The starting design was a 68-residue minibinder that laid its first strand along an exposed strand of the target, an acyl-CoA thioesterase from an unclassified Leptolyngbya. Every structure here was computed, and every outcome was judged from those modelled interfaces, not from measurement.

Target sequence: MKRIYHHEFVVPPEVVDGNGHVNNVAYVQWMQDVAIAHATHVGCTAATQTLGATWVARSHQITYLRPAFGGDRLRLSTWVTTLRKARSTRQYKFLRLCDDTVLSTGATDWVFVDAITHRPRSIPAAVSGCFELVSVAPDP

Starting design: SEDEASKYVFIKSLSFDNDTKTLTIYLYYLPGYNNPEIRKLFEKQLYKALKKLVKEKGIKPKLVPVSN

Predicted starting complex, target first:
């Protein structure tokens, strides 16, 4: 599907701190990994590379609603909300599967740039057409 | 390891700006626990956890307490 990408995983022990809590920074790495997986799955990665372009994260934001613990089974969902000019906004939701608790939500602002100069470029239709935009966060 | 402050202080959100390399950390203190002793303890724990990012990536942490 071009709309919403899901990745399910068990919280590994290496991201759990000495207090038994998941390291809050680990979430940002998971956000970046799932964004790349979604973009690759829908053909955006290949189209971007063919055009001599790449994507750069300008900013990340994540809000923590409930803690995650080692061994929790999570569904990380991601979707694109906007694609215009050289910019794209991507959103994320972390769900604990055992009780359908939303643990965290996040967003990344991406810039489409020339792969060599890193100057912003307008997003061509071959890239923007890979995604179906989502304006409302999906239900669990 | 020490987890006493984490019972009363939560990271509500993180915001990272790649242009300025600034990591803003929004801290929510439970009512009655936003005092200098708890702040110092939690900030020490948090800086320890961020040590690698600060040294290796040039990340500039900014701590912002939030009241709601």
């Amino acid at each position: 599907m071009k709309r919403i990408y899901h990745h399910e995983f068990v919280v590994p022990p290496e991201v759990v701190d000495g207090n038994g809590h998941v390291n809050n920074v680990a979430y940002v790495q998971w956000m970046q990994d799932v964004a790349i997986a979604h973009a690759t799955h829908v053909g955006c990665t290949a189209a971007t590379q063919t055009l001599g372009a790449t994507w750069v994260a300008r900013s990340h934001q994540i809000t923590y609603l409930r803690p995650a613990f080692g061994g929790d089974r999570l569904r990380l969902s991601t979707w694109v909300t906007t694609l215009r000019k050289a910019r794209s906004t991507r959103q994320y939701k972390f769900l604990r599967l055992c009780d359908d608790t939303v643990l965290s939500t996040g967003a990344t602002d991406w810039v489409f740039v020339d792969a060599i100069t890193h100057r912003p470029r307008s997003i061509p239709a071959a890239v923007s057409g890979c995604f179906e935009l989502v304006s409302v966060a999906p239900d669990p | 390891s020490e987890d006493e402050a984490s019972k009363y202080v939560f990271i509500k959100s993180l915001s990272f700006d790649n242009d300025t390399k600034t990591l803003t950390i929004y801290l929510y203190y439970l009512p009655g626990y936003n005092n200098p002793e708890i702040r110092k303890l939690f900030e020490k724990q948090l800086y320890k956890a961020l040590k690698k990012l600060v040294k290796e990536k040039g990340i500039k942490p900014k701590l912002v307490p939030v009241s709601n």

Backbone hydrogen bonds paired binder Lys12, Leu14 and Phe16 with target Tyr64, Ile62 and His60, respectively. Binder Ile11 and Leu14 both rested against target Asn24 and Tyr64, and Leu14 also reached target Ile62. Binder Ser13 lay against target Thr63, and binder Phe16 against target His60. In the loop after the strand, binder Asn18 hydrogen-bonded to the backbone of target Ala57 and Arg58 and leaned on that arginine, which also formed a salt bridge with binder Asp19. This design served as the current lead, and all changes below refer to the binder.

Step 1 combined I11Q and S15K and was predicted to diminish binding sharply. The variant could not be placed reliably on the target. Glutamine put a polar amide where isoleucine had met target Asn24 and Tyr64, while lysine added length and charge where serine had only grazed target His60 and Gln61. Losing nonpolar contact with the tyrosine ring was a plausible cause, but the two changes were not separated.

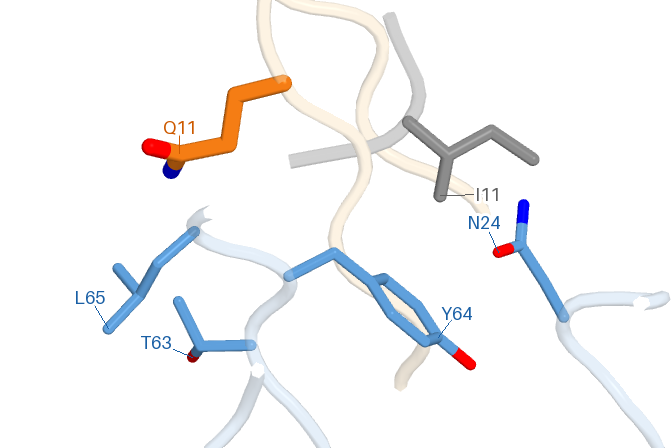
I11Q laid onto the earlier design's pose, with the old side chain in gray, the new one in orange, and target Asn24, Thr63, Tyr64 and Leu65 in blue. The close-ups each come from a single predicted structure, whose polar contacts are dashed; the text counts only contacts that most of the models share.

Step 2, L14G, came out far behind in the prediction. Leucine had filled the space among target Asn24, Ile62 and Tyr64, and with glycine no dependable binding mode emerged. Glycine can still make backbone hydrogen bonds, but it has no side chain to bury and makes a strand more flexible, so both packing and pairing probably suffered.

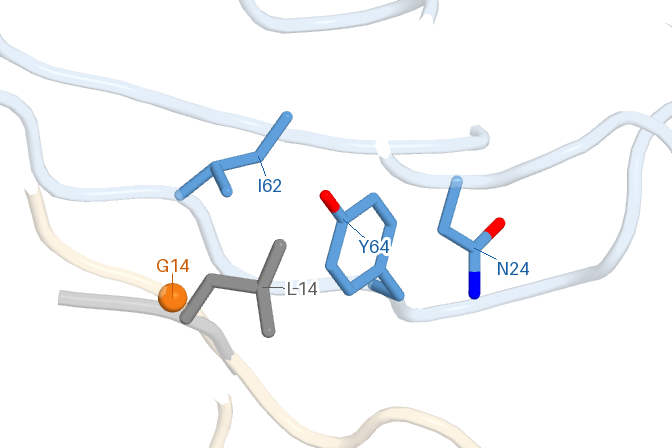
L14G beside target Asn24, Ile62 and Tyr64.

In step 3, E2A with L14K was expected to reduce affinity greatly. Binder Glu2, in the first helix, had made no lasting contact with the target, which made position 14 the likelier reason that the complex became uncertain. Lysine has a long aliphatic stem, but its charged tip would be costly to bury beside target Ile62 and Tyr64.

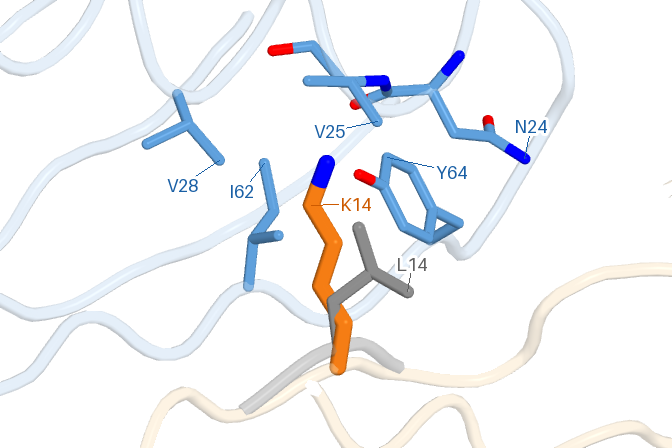
L14K laid onto the earlier design's pose, among target Asn24, Val25, Val28, Ile62 and Tyr64.

Step 4 paired I11V with Q45S and came out about level in the prediction, so neither change was kept. Valine met target Asn24 and Tyr64 as isoleucine had, suggesting that a smaller beta-branched side chain was enough. Position 45, in the binder's second helix, had no consistent target contact before or after.

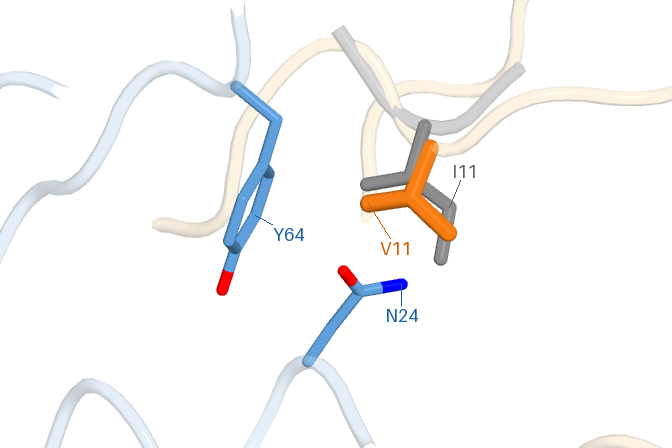
I11V next to target Asn24 and Tyr64.

Step 5, E2R with I11L, was predicted to diminish binding. Binder position 2 stayed out of the interface and Leu11 still lay against target Asn24 and Tyr64, so the contacts did not explain the loss. One possibility was shape: leucine branches farther from the backbone than isoleucine or valine and favors a strand less.

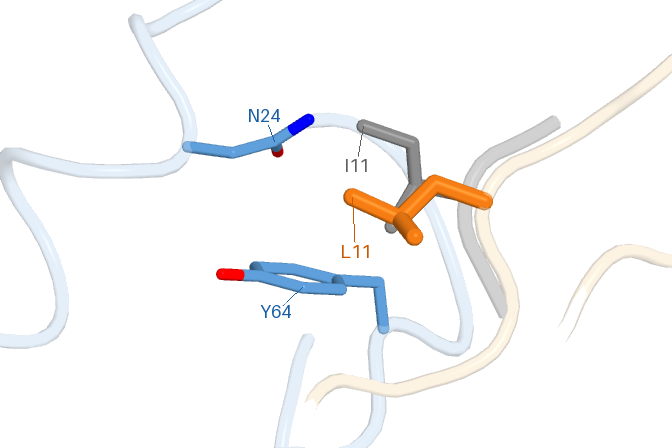
I11L next to target Asn24 and Tyr64.

D3S and L14Y made up step 6, which fell far behind in the prediction. Binder Asp3 had only brushed target Asn19, whereas Leu14 had sat in the middle of the interface, and the variant found no convincing placement. Tyrosine's rigid ring and hydroxyl may not have fitted the space by target Ile62 and Tyr64, although a contribution from D3S could not be excluded.

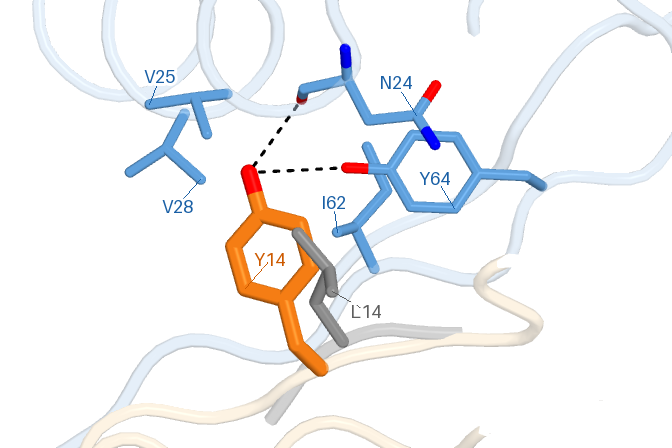
L14Y among target Asn24, Val25, Val28, Ile62 and Tyr64.

Step 7, E37K, left predicted binding essentially unchanged and was not carried forward. Neither glutamate nor lysine engaged the target from this spot in the binder's second helix, which probably explained why even a charge reversal was tolerated.

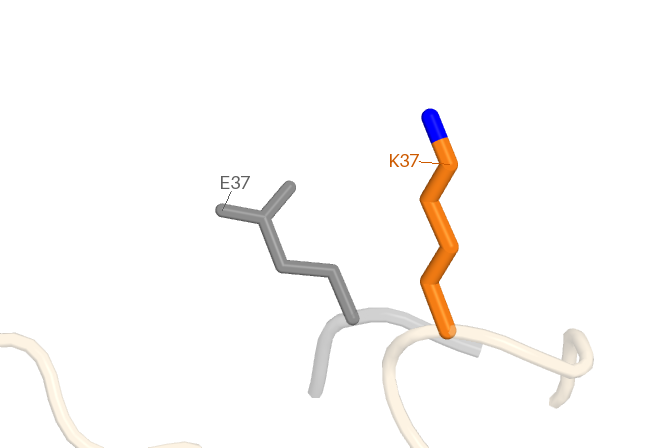
E37K, with no target residue near enough to be drawn.

Step 8 brought E2R together with L53I and was expected to leave affinity about the same, so the current lead stayed. Neither position held a steady contact with the target in either form. Since E2R appeared harmless here, the loss in step 5 more likely came from I11L.

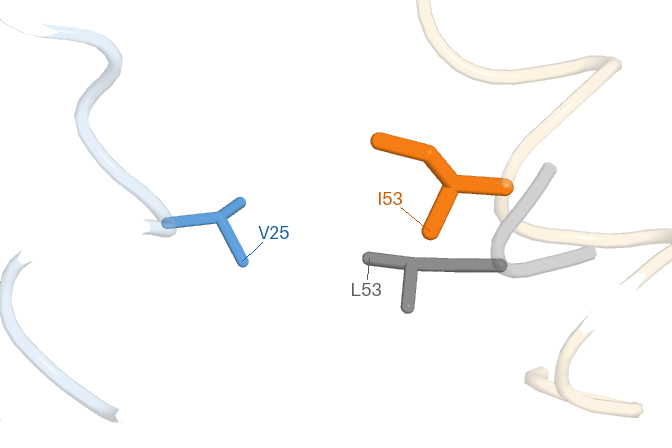
L53I shown with target Val25.

In step 9, K12F was predicted to diminish binding severely. Binder Lys12 had been bonded to target Tyr64 through its backbone, which phenylalanine could in principle also do, yet the variant had no well-defined position on the target. The contacts did not account for this. Lysine's charge or flexibility may have mattered to the binder's own fold or to how it presented the strand.

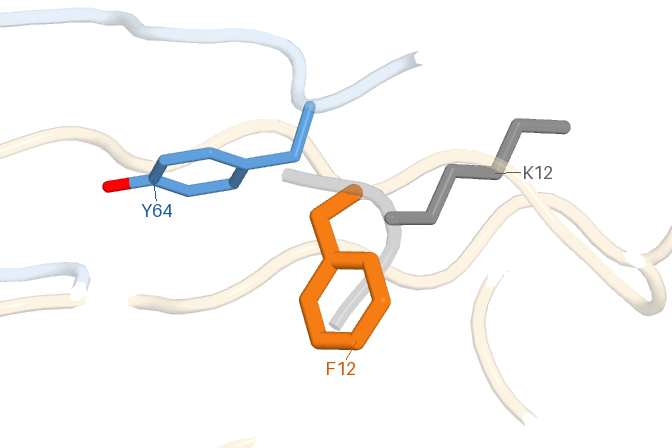
K12F beside target Tyr64.

Step 10 made four changes, E2K, S13D, L14I and K48E, and came out far behind in the prediction. No trustworthy complex remained. Binder positions 2 and 48 had been outside the interface, which pointed toward the strand. There, aspartate placed a charged residue with low strand propensity where serine had met target Thr63, and isoleucine moved the branch point of the side chain facing target Ile62 and Tyr64. Either could have been responsible.

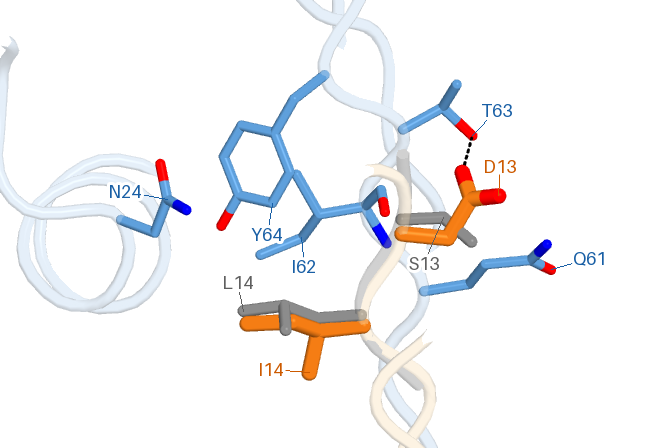
L14I and S13D across from target Asn24, Gln61, Ile62, Thr63 and Tyr64.

Step 11, A49S, was predicted to boost binding, and the variant became the current lead. Neither alanine nor serine made a persistent target contact from this position in the binder's second helix, so the gain had no direct explanation at the changed site. In the new model, binder Leu14 also reached target Val25, hinting at a small shift in how the binder sat.

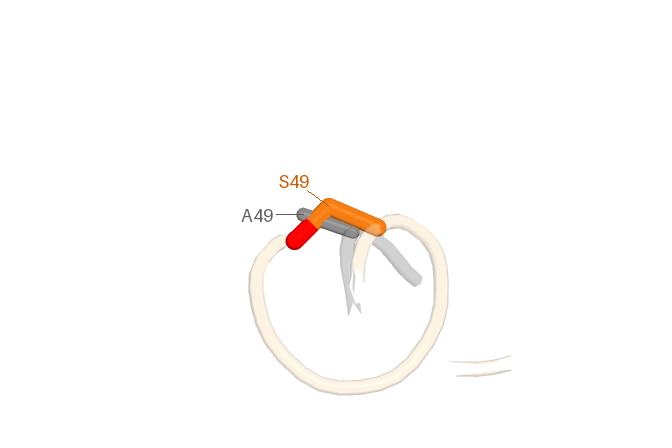
A49S, with no target residue near enough to be drawn.

Step 12 applied S13D, L14V, D19K and Y26D, which together were expected to reduce affinity drastically. The binder no longer docked in a reliable way, and there were several plausible causes. Valine shortened the side chain that had reached target Asn24, Val25, Ile62 and Tyr64, and lysine replaced the salt-bridge partner of target Arg58 with a like charge. Aspartate again entered the pairing strand at position 13. Binder Tyr26 had no regular target contact, but an aspartate there might have unsettled the binder's second strand.

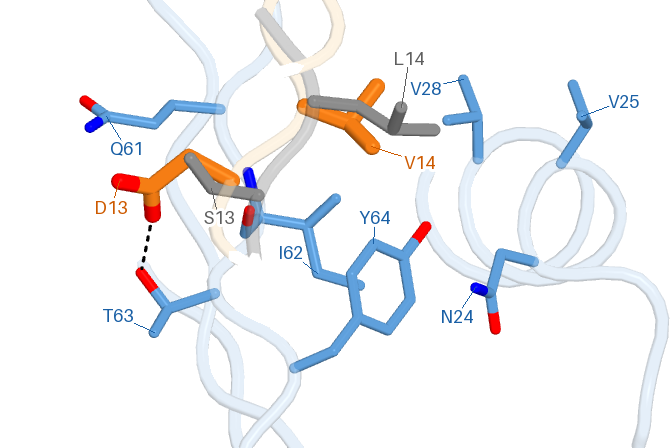
L14V and S13D with target Asn24, Val25, Val28 and the stretch from Gln61 to Tyr64.

With N18K, step 13 landed far behind the current lead in the prediction. Asparagine had hydrogen-bonded to the backbone of target Ala57 and Arg58 and rested on the arginine, while the lysine variant had no settled arrangement. A short amide is well suited to bonding with nearby backbone. Lysine probably could not reproduce that geometry, and it would also bring positive charge next to target Arg58.

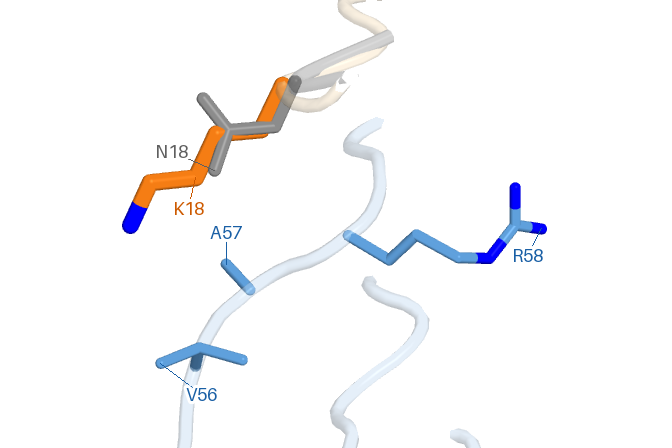
N18K beside target Val56, Ala57 and Arg58.

Step 14 made four changes, I11V, S15N, F16L and V54I, and was expected to enhance affinity, so all were carried forward. The changed residues behaved much as their predecessors had. Binder Val11 met target Asn24 and Tyr64, Asn15 grazed target His60 and Gln61, Leu16 kept both the backbone bond and the packing with target His60, and Ile54 stayed out of the interface. Elsewhere, binder Asp3 settled against target Asn19, and binder Asn18 stopped leaning on target Arg58. I11V had looked neutral in step 4, which suggested that the benefit involved the other changes, but none could be credited alone.

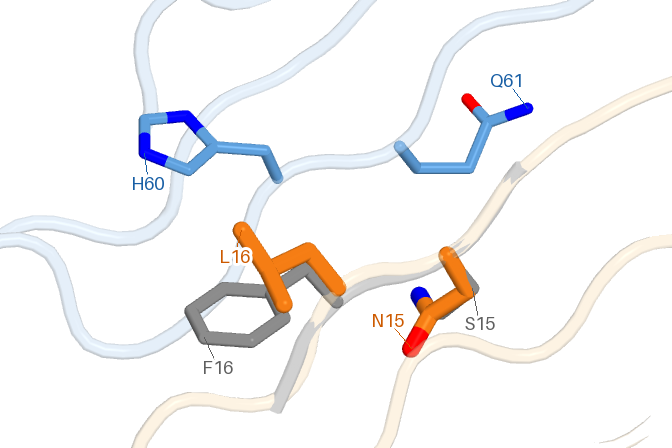
F16L and S15N across from target His60 and Gln61.

Step 15 combined L14V, L16F, S49A and N68Q and was predicted to diminish binding steeply. The backbone bonds to target Ile62 and His60 survived, but much of the packing around them did not. Binder Val14 lost leucine's side-chain contacts with target Asn24, Val25, Ile62 and Tyr64, Phe16 did not rest on target His60, and Ala49 gave up the light touch that serine had by then made on target Asn23. Binder Asp3 and Val11 also drew away from target Asn19 and Asn24, respectively, although binder Asn18 regained its contact with target Arg58. Binder position 68 remained uninvolved. L14V was a strong suspect, but two other changes undid parts of earlier gains. Strand pairing alone appeared insufficient.

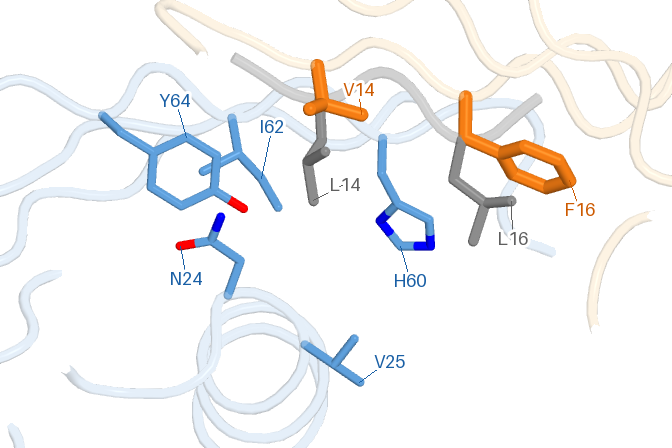
L14V and L16F with target Asn24, Val25, His60, Ile62 and Tyr64.

Step 16, L50A with K62V, came out ahead in the prediction and became the current lead. Binder Leu50 had barely reached target Val25, yet the smaller alanine sat against it, perhaps because less bulk let the second helix approach more closely. Binder position 62, in the third strand, made no stable target contact either way, though valine may have steadied that strand, and the two changes were not tested apart. Binder Asp3 shifted its packing from target Asn19 to Asp17, despite their like charges, and gained a hydrogen bond to the backbone of target Gly18. Binder Leu14 lost its contact with target Asn24.

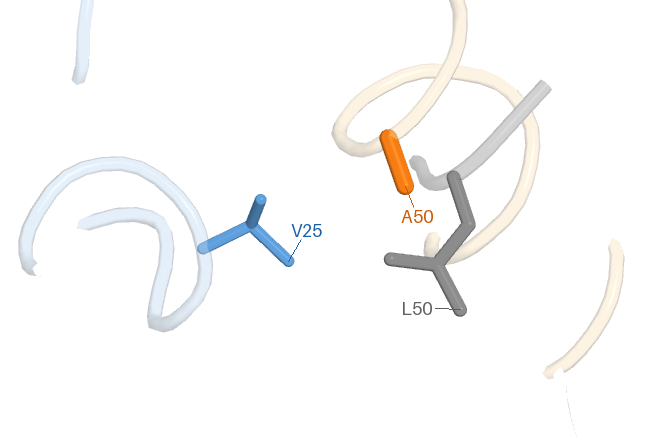
L50A beside target Val25.

The design from step 16 was the best overall and came out far ahead of the start in the prediction, with a confidently modelled interface. It carried I11V, S15N, F16L, A49S, L50A, V54I and K62V.

Final design: SEDEASKYVFVKSLNLDNDTKTLTIYLYYLPGYNNPEIRKLFEKQLYKSAKKLIKEKGIKPVLVPVSN

The original strand pairing and the loop's polar bonds remained, and both binder helices now took part. From the first, Asp3 hydrogen-bonded to target Gly18 and Asn19, and Ser6 to target Asn19. From the second, Gln45 bonded to target Asp17, Ser49 bonded to and rested on target Asn23, and Ala50 touched target Val25.

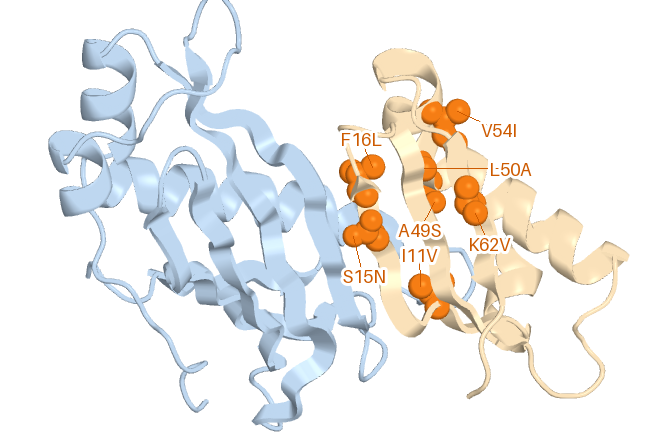
The whole final complex, with the target in pale blue, the binder in pale orange, and the side chains that differ from the start as orange spheres.

Taken together, the predictions favored a binder that paired a strand with target His60, Ile62 and Tyr64 and backed that pairing with well-fitted side chains. Leucine was the clear preference at binder position 14: every variant with glycine, lysine, tyrosine, isoleucine or valine there fell far behind, although only glycine was tested alone. Position 11 did best with beta-branched valine or isoleucine against target Asn24 and Tyr64, while variants with leucine or glutamine lost ground. Position 16 accepted leucine or phenylalanine against target His60, with leucine in the best design. In the binder's loop, the models favored Asn18 for its bonds to the target backbone and retained an acidic Asp19 opposite target Arg58. On the second helix they favored small residues, Ser49 and Ala50, facing target Asn23 and Val25. The predictions argued against replacing binder Lys12 with phenylalanine, against positive charge near target Arg58 and, less certainly, against aspartate at binder position 13.